The starting design is an antibody Fv that sits against helices and an adjoining loop of a DUF3775 domain-containing protein from Hyphomicrobiales. Every structure and outcome here is computed, so each is a prediction and none is a measurement.

Target sequence: MLTLDPGKVCRIVARARALDTGRPENFPEDRARRELLEIIRTLNEREQVELVALCWVGRRTYAPEEWEEALSEARAAHSERTAEYLAGLPLLADCLEGGLARFGQGCSGFEDGNL

Starting design: VH: EVQLQESGPSLVKPSQTLSLTCSVTGDLLRVYFVSWIRKFPGNKLEYMGYILDESMTGYHPSLKSRISITRDTSKNQHYLQLSSVTTEDTATYYCANMSLSYWGEGTLVTVSA VL: DIVLTQSPATLSVTPGDSVSLSCRASQSIDKKLHWYQQKSHESPRLLIKYASKLVSGIPSRFSGSGSGTDFTLSINSVETEDFGMYFCQQSYTGHKTFGGGTKLEIK

Here is the predicted structure of the unmutated complex.
Amino acid sequence: MLTLDPGKVCRIVARARALDTGRPENFPEDRARRELLEIIRTLNEREQVELVALCWVGRRTYAPEEWEEALSEARAAHSERTAEYLAGLPLLADCLEGGLARFGQGCSGFEDGNL
Amino acid sequence: EVQLQESGPSLVKPSQTLSLTCSVTGDLLRVYFVSWIRKFPGNKLEYMGYILDESMTGYHPSLKSRISITRDTSKNQHYLQLSSVTTEDTATYYCANMSLSYWGEGTLVTVSA
Amino acid sequence: DIVLTQSPATLSVTPGDSVSLSCRASQSIDKKLHWYQQKSHESPRLLIKYASKLVSGIPSRFSGSGSGTDFTLSINSVETEDFGMYFCQQSYTGHKTFGGGTKLEIK
């Protein structure tokens, strides 16, 4: 089923959520997004593909029982632009957290000791 | 329930641009990503391409120079444009979700002088 | 491109017969092969996904098998509503392709 380390997912959620809620009014428009993009690019192909599929489950385009279908379509669409796609998703943090929740997981324990 | 419906002109002249709209109703989250497929006379199906968002599309290699797939999420509509059409582009055009499990009714487009 | 070759092109049968339709891929596509039915003036209808998984609402007389390059759609005891075109489709790559189709017609 989901094989991506929940800790890696939750670190991305925390970074994406900070961008959504704490972003300066006019500055810096692209720097925060580029930093998120760089973090996602540290993931290997399998991990990026799983992250995309997790987002699609979180946004309810696929049900949790359709995980293998979501994963197959994400893998088939994967390219060097996958990280850009993820970094540009509106509400990426909500999608990822929602996806984790549909697999019985969450990020509350991740914040301990790292903030 | 998901519903997809294609719309656009049924007759297009050679060298013009074919433009079609796919309207999605019902469970919009299930069909957030749209693909376009066409069926030629003689029952040959061709996958034309898809859109995930404005930065991530995939096109059939033979169509790449002539095709554009776009969307307007505020209207729940997706668009197909195919430029420089010839009579060989005469086909029934379908929109579908990415995994091709939900299909529109299809619209016949004839390319003729 | 992954080429899918369907055979036979036409299959003439009497209702009650059992039939098998073949789809061969030009390279291994694992189990990422799907079967569709298309009747006149209708859109394609997904019957089988991932070689052998029957879609909800499809009659149990339909079944699929195969992996790699050779795939089969079987219809046990053909009914009059089953006549029409059958297509295979691969999703192994993002550039999805279809087979040329098999026409199932009344003898």

Numbering runs sequentially along each chain, with no antibody scheme applied. Binder residues carry VH or VL, and all others belong to the target.

CDR-H1 lies along the target loop, where VH L29 and VH R30 hydrogen-bond to T61 and VH R30 forms a salt bridge with E66. VH F33, VH L52 and VH M98 gather around the target's W56, while CDR-H2 covers Y85. VL K49 and VL K96 pair with the helical glutamates E69 and E73. This design is the current lead as the trials begin.

How does VH M98K classify for predicted affinity: enhancing, neutral or detrimental? Detrimental, and the current lead stays. The methionine in CDR-H3 rests against the target's W56 and E73. Lysine forms a salt bridge with E73 but gives up W56. Elsewhere, VH D53 gains a hydrogen bond to Y85, and VH R30 loses its bond to the T61 backbone. A further charge beside E73, already paired with VL K96, seems a poor trade for nonpolar contact with the tryptophan.

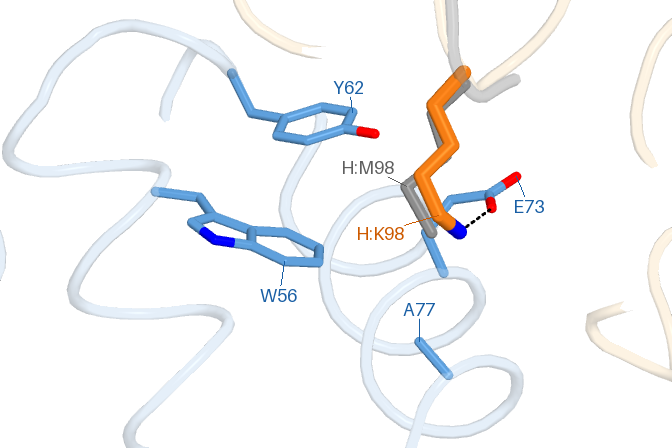
VH M98K beside target W56, Y62, E73 and A77, with the old side chain gray, the new one orange and target residues blue. In every panel, a dashed line is a polar contact in that particular model; a bond that most other predictions lack is treated as absent in the text.

Thinking about VH M98W + S99D: is it worth it? Probably not, as binding is predicted to fall sharply, and the pair is dropped. The variant has no reliable pose, so only the old contacts offer clues. VH S99 hydrogen-bonds to E69 and lies near E73, an unwelcoming place for another negative charge. Tryptophan may also crowd the space by W56. Either swap could be responsible.

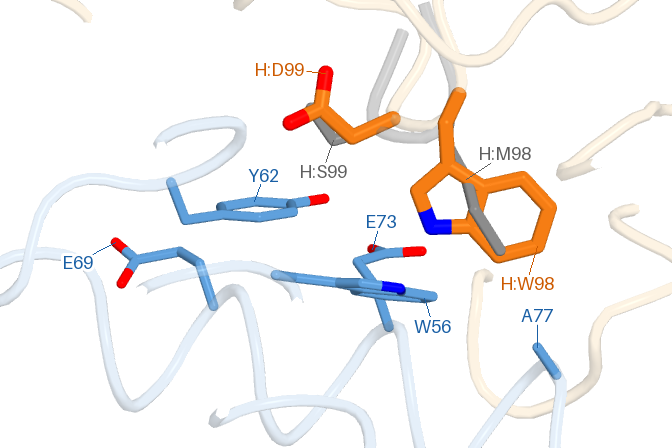
VH M98W + S99D with target W56, Y62, E69, E73 and A77.

Is binding tighter or looser after VH L29D + Y32L? Neither, really, in the prediction, so the current lead stands. In CDR-H1, aspartate keeps the leucine's contact with R60 and its backbone hydrogen bond to T61, while the new leucine takes the tyrosine's place against R59. VH F33 slips off T61 and VH L52 off Y85, at no evident net cost. A backbone bond needs no particular side chain, which may explain the tolerance at VH 29.

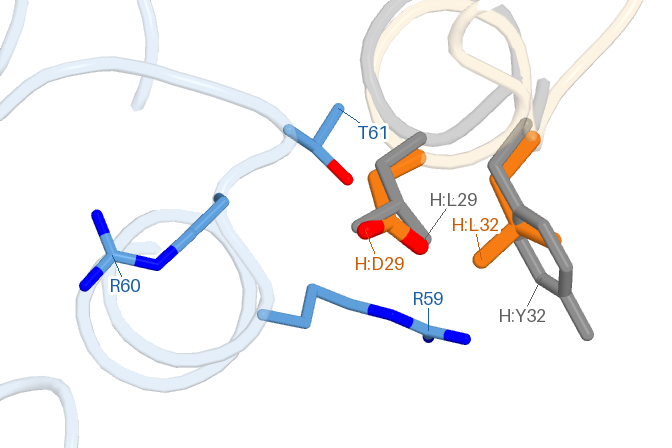
VH L29D + Y32L with target R59, R60 and T61.

Is binding lost with VH R30G + L52F? Yes, predicted binding declines steeply, and neither swap is kept. No dependable pose emerges. Glycine removes the side chain that reaches both E66 and the T61 backbone, and phenylalanine puts a rigid ring where leucine fits against W56 and Y85. Both are plausible causes, and this trial cannot separate them.

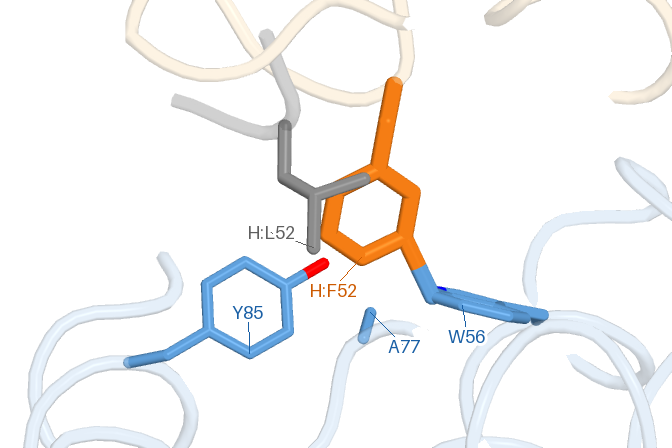
VH L52F with target W56, A77 and Y85.

If you don't mind my asking, does VH R30M + VL K96H reduce the binder's hold on the target? Yes, the modelled hold is greatly reduced, and the current lead is retained. The variant cannot be placed with confidence. Methionine has no charge to offer E66, and histidine is shorter than lysine and mostly neutral, making it a poor partner for E73. Giving up these salt bridges together probably explains the result, though their shares are unknown.

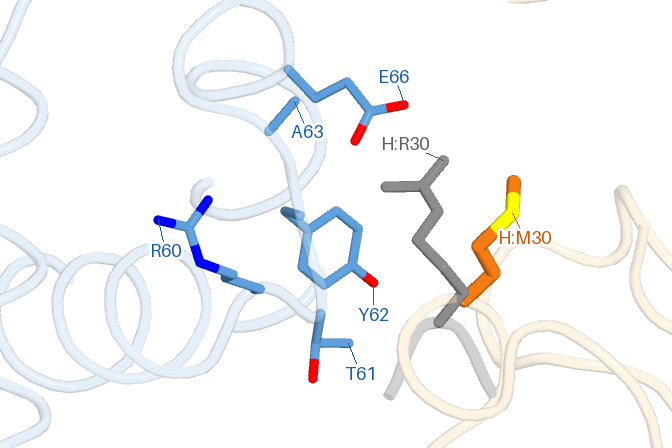
VH R30M, laid onto the earlier design's pose, with target R60, T61, Y62, A63 and E66.

Should the VH F33W + M56T variant be considered a downgrade from the current lead? Yes, a major predicted downgrade, and it is set aside. Its pose is too uncertain to read. In the current lead, VH F33 nestles against the target's W56 and T61, and VH M56 stretches across A77, T82 and Y85. Tryptophan may be too large for the first site, or threonine too short for the second.

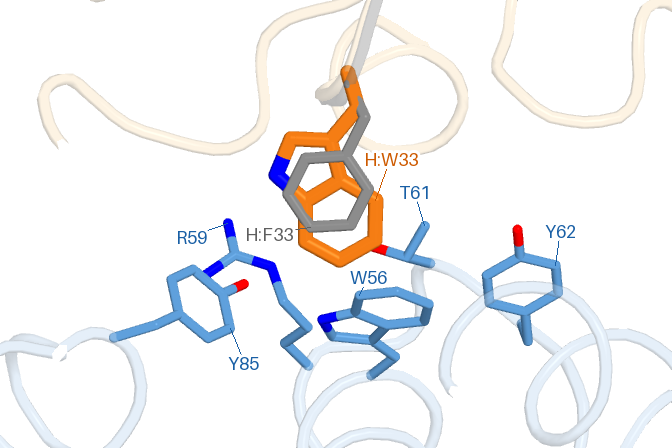
VH F33W, laid onto the earlier design's pose, with target W56, R59, T61, Y62 and Y85.

Is the expected effect of VH M98F on affinity enhancing, neutral or detrimental? Enhancing, and this variant becomes the current lead. Phenylalanine meets the same target residues as methionine, W56 and E73. With the partners unchanged, the gain presumably comes from fit: a flat, rigid ring offers a broad nonpolar surface beside the tryptophan and has less flexibility to lose on binding. That reading also agrees with the poorer result for flexible, charged lysine.

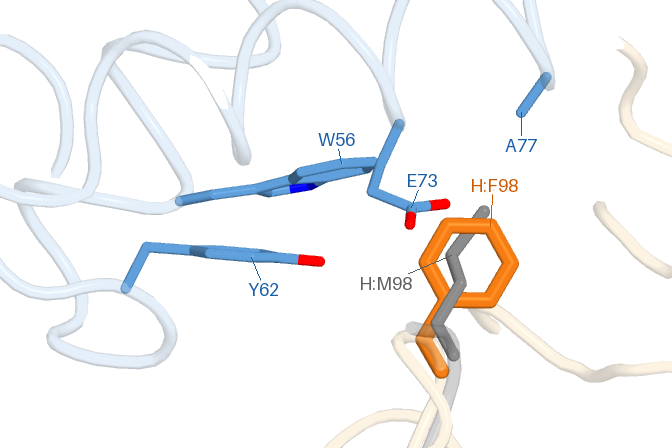
VH M98F with target W56, Y62, E73 and A77.

What about VH F33W + F98L, is that worth it? Probably not, since a large fall in binding is predicted, and VH F98 stays. Tryptophan keeps W56 and T61 and also reaches R59, while leucine still touches W56 and E73. The contacts alone do not explain the fall. Losing the ring at VH 98 may matter, as may the bulk at VH 33. Both variants carrying VH F33W fare badly, but each includes another swap.

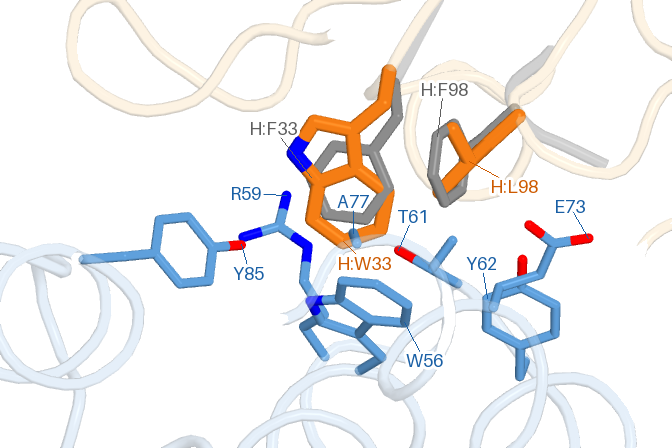
VH F33W + F98L with target W56, R59, T61, Y62, E73, A77 and Y85.

Does VH Y32F + VL G94S make binding tighter or looser? Neither, as modelled, and the current lead is unchanged. Phenylalanine lies against R59 just as tyrosine does, suggesting that the hydroxyl adds little. In CDR-L3, serine loses the glycine's backbone-to-backbone hydrogen bond with A76 and only grazes A76 and A77. That bond appears dispensable, at least in this pairing.

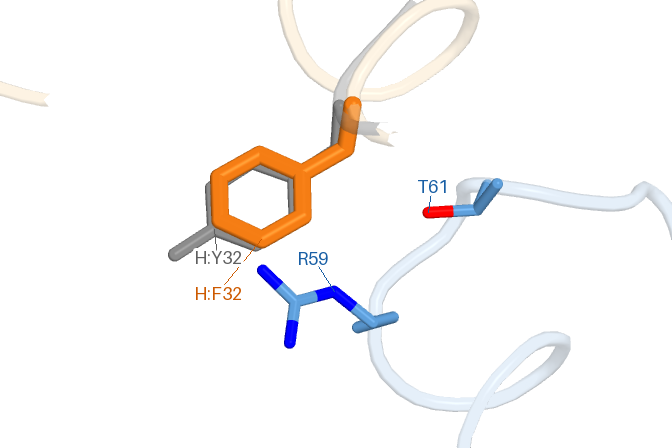
VH Y32F with target R59 and T61.

Is binding lost with VH L29D + R30H? Yes, it is predicted to decline severely, and the pair goes no further. There is no trustworthy pose to inspect. VH L29D has already appeared in a neutral pair, so suspicion falls on the loss of arginine. Histidine lacks the reach and steady positive charge to serve E66 and T61 in the same way, although this remains an inference.

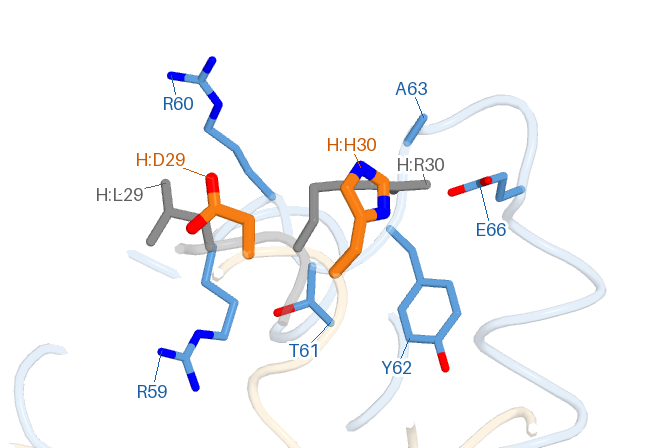
VH L29D + R30H with target R59, R60, T61, Y62, A63 and E66.

May I ask whether VL G94L reduces how well the binder holds on? Yes, the predicted hold is far weaker, so glycine stays. This single swap leaves the complex without a convincing pose. Glycine brings the CDR-L3 backbone right up to the target helix at A76. Since the serine variant loses that hydrogen bond without evident harm, the likelier problem is that leucine is too bulky for such a close approach.

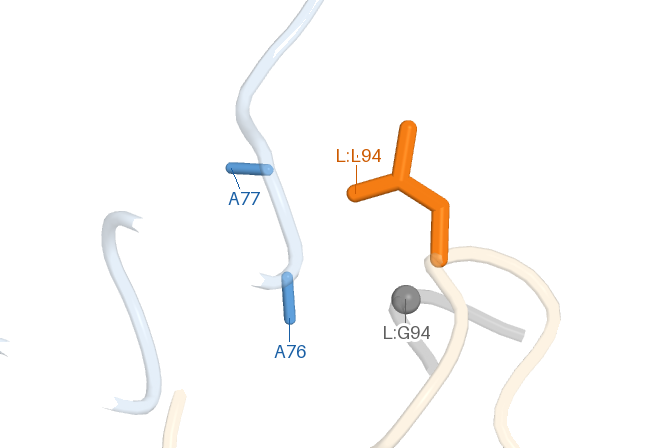
VL G94L with target A76 and A77.

Would VH L29N + VL Y92G count as a downgrade from the current lead? Yes, a predicted downgrade, and it is not adopted. Asparagine preserves the R60 contact and the backbone bond to T61. VL Y92 only brushes A76, and glycine there makes no lasting contact. VH Y50 gains contact with A77, while VL G94 loses its bond to A76. The tyrosine may help shape CDR-L3, with glycine leaving the loop too loose, but neither swap is tested alone.

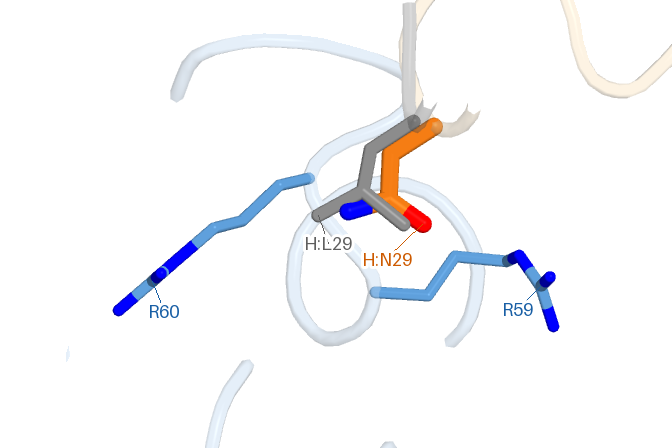
VH L29N with target R59 and R60.

How would you classify VH L52H for predicted affinity: enhancing, neutral or detrimental? Strongly detrimental, and leucine remains. The variant settles into no credible pose. This CDR-H2 leucine touches both W56 and Y85, an aromatic patch suited to a nonpolar partner. Histidine probably fits it poorly, bringing a different shape and polar nitrogens that need hydrogen-bond partners.

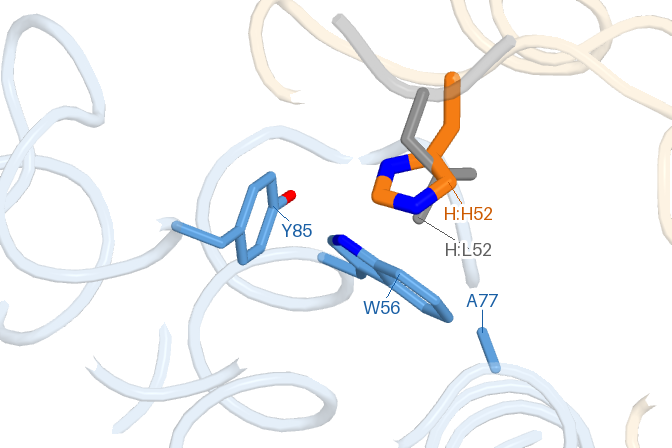
VH L52H with target W56, A77 and Y85.

Thinking about VH L29N + VL K32Y: is it worth it? Probably, yes. A gain in binding is predicted, and both swaps enter the current lead. Asparagine again keeps the leucine's contacts with R60 and T61. In CDR-L1, the lysine hydrogen-bonds to S72 but sits close to the like charge of R75, whereas tyrosine rests against both residues. Relief of that repulsion is an attractive explanation, though the gain belongs to the pair.

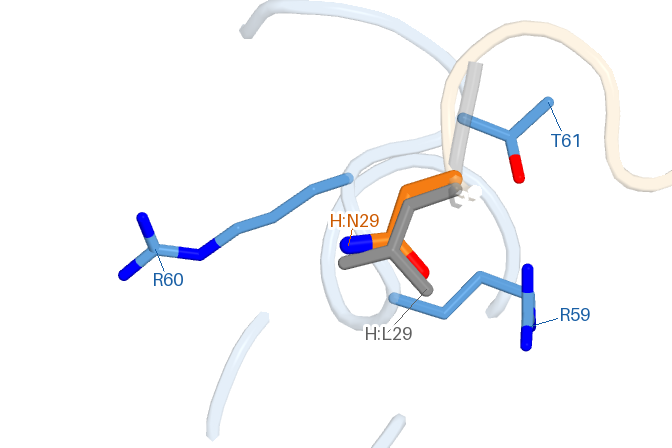
VH L29N with target R59, R60 and T61.

Is binding tighter or looser after VH F33L + D53S? Tighter, by prediction, and both swaps are carried forward. Leucine keeps the phenylalanine's contacts with W56 and T61, and serine stays against Y85 as aspartate does. Meanwhile VH M56 reaches R81, and VH S99 gains a hydrogen bond to Y62. Smaller side chains may let the loops settle more snugly, and serine removes a charge from beside an aromatic ring. Neither swap can be credited alone.

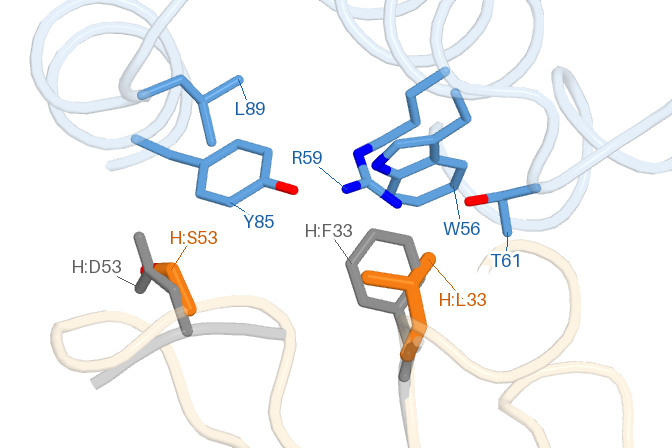
VH F33L + D53S with target W56, R59, T61, Y85 and L89.

Is binding lost with VH L52T? Yes, a steep decline is predicted, and the current lead holds. Where leucine lies against W56 and Y85, threonine leaves W56 and scarcely reaches Y85. VH R30 and VH L33 lose their contacts with T61, and VH S53 comes away from Y85. New contacts from VH E54 to L89, VH S99 to E73 and VL Y50 to S72 do not compensate. A shorter, more polar side chain seems to underfill the site and let the interface shift.

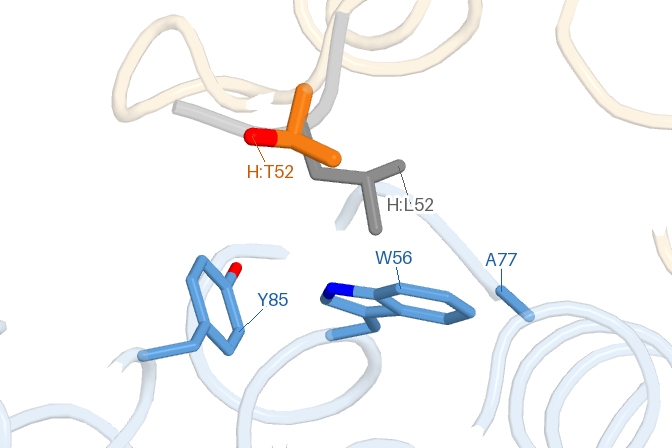
VH L52T with target W56, A77 and Y85.

The best design overall carries VH L29N + F33L + D53S + M98F and VL K32Y. Its predicted binding is far better than that of the start, and its interface is modelled with confidence.

Final design: VH: EVQLQESGPSLVKPSQTLSLTCSVTGDLNRVYLVSWIRKFPGNKLEYMGYILSESMTGYHPSLKSRISITRDTSKNQHYLQLSSVTTEDTATYYCANFSLSYWGEGTLVTVSA VL: DIVLTQSPATLSVTPGDSVSLSCRASQSIDKYLHWYQQKSHESPRLLIKYASKLVSGIPSRFSGSGSGTDFTLSINSVETEDFGMYFCQQSYTGHKTFGGGTKLEIK

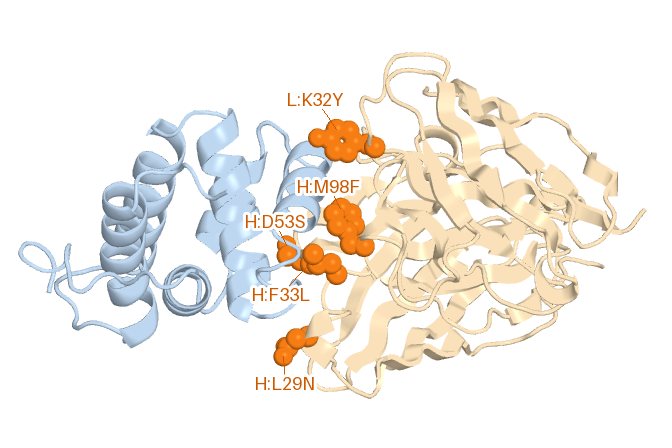
The whole final complex, with the target pale blue, the binder pale orange and side chains that differ from the start as orange spheres.

For this target, the predictions favor well-fitted nonpolar side chains around W56 and Y85: leucine at VH 52, phenylalanine at VH 98, and leucine at VH 33 together with serine at VH 53. They also favor keeping partners for the glutamates, with VH R30 at E66, VL K49 and VH S99 at E69, and VL K96 at E73. Every variant that replaces VH R30 fares far worse, though always alongside another swap. Near S72 and R75, the favored design has an uncharged tyrosine at VL 32. VL 94 does best kept small, while VH 29 and VH 32 appear more forgiving.

The clearest things to avoid are histidine or threonine at VH 52, lysine at VH 98 and leucine at VL 94. On weaker evidence from paired swaps, the predictions also discourage tryptophan at VH 33, an acid at VH 99 and glycine at VL 92.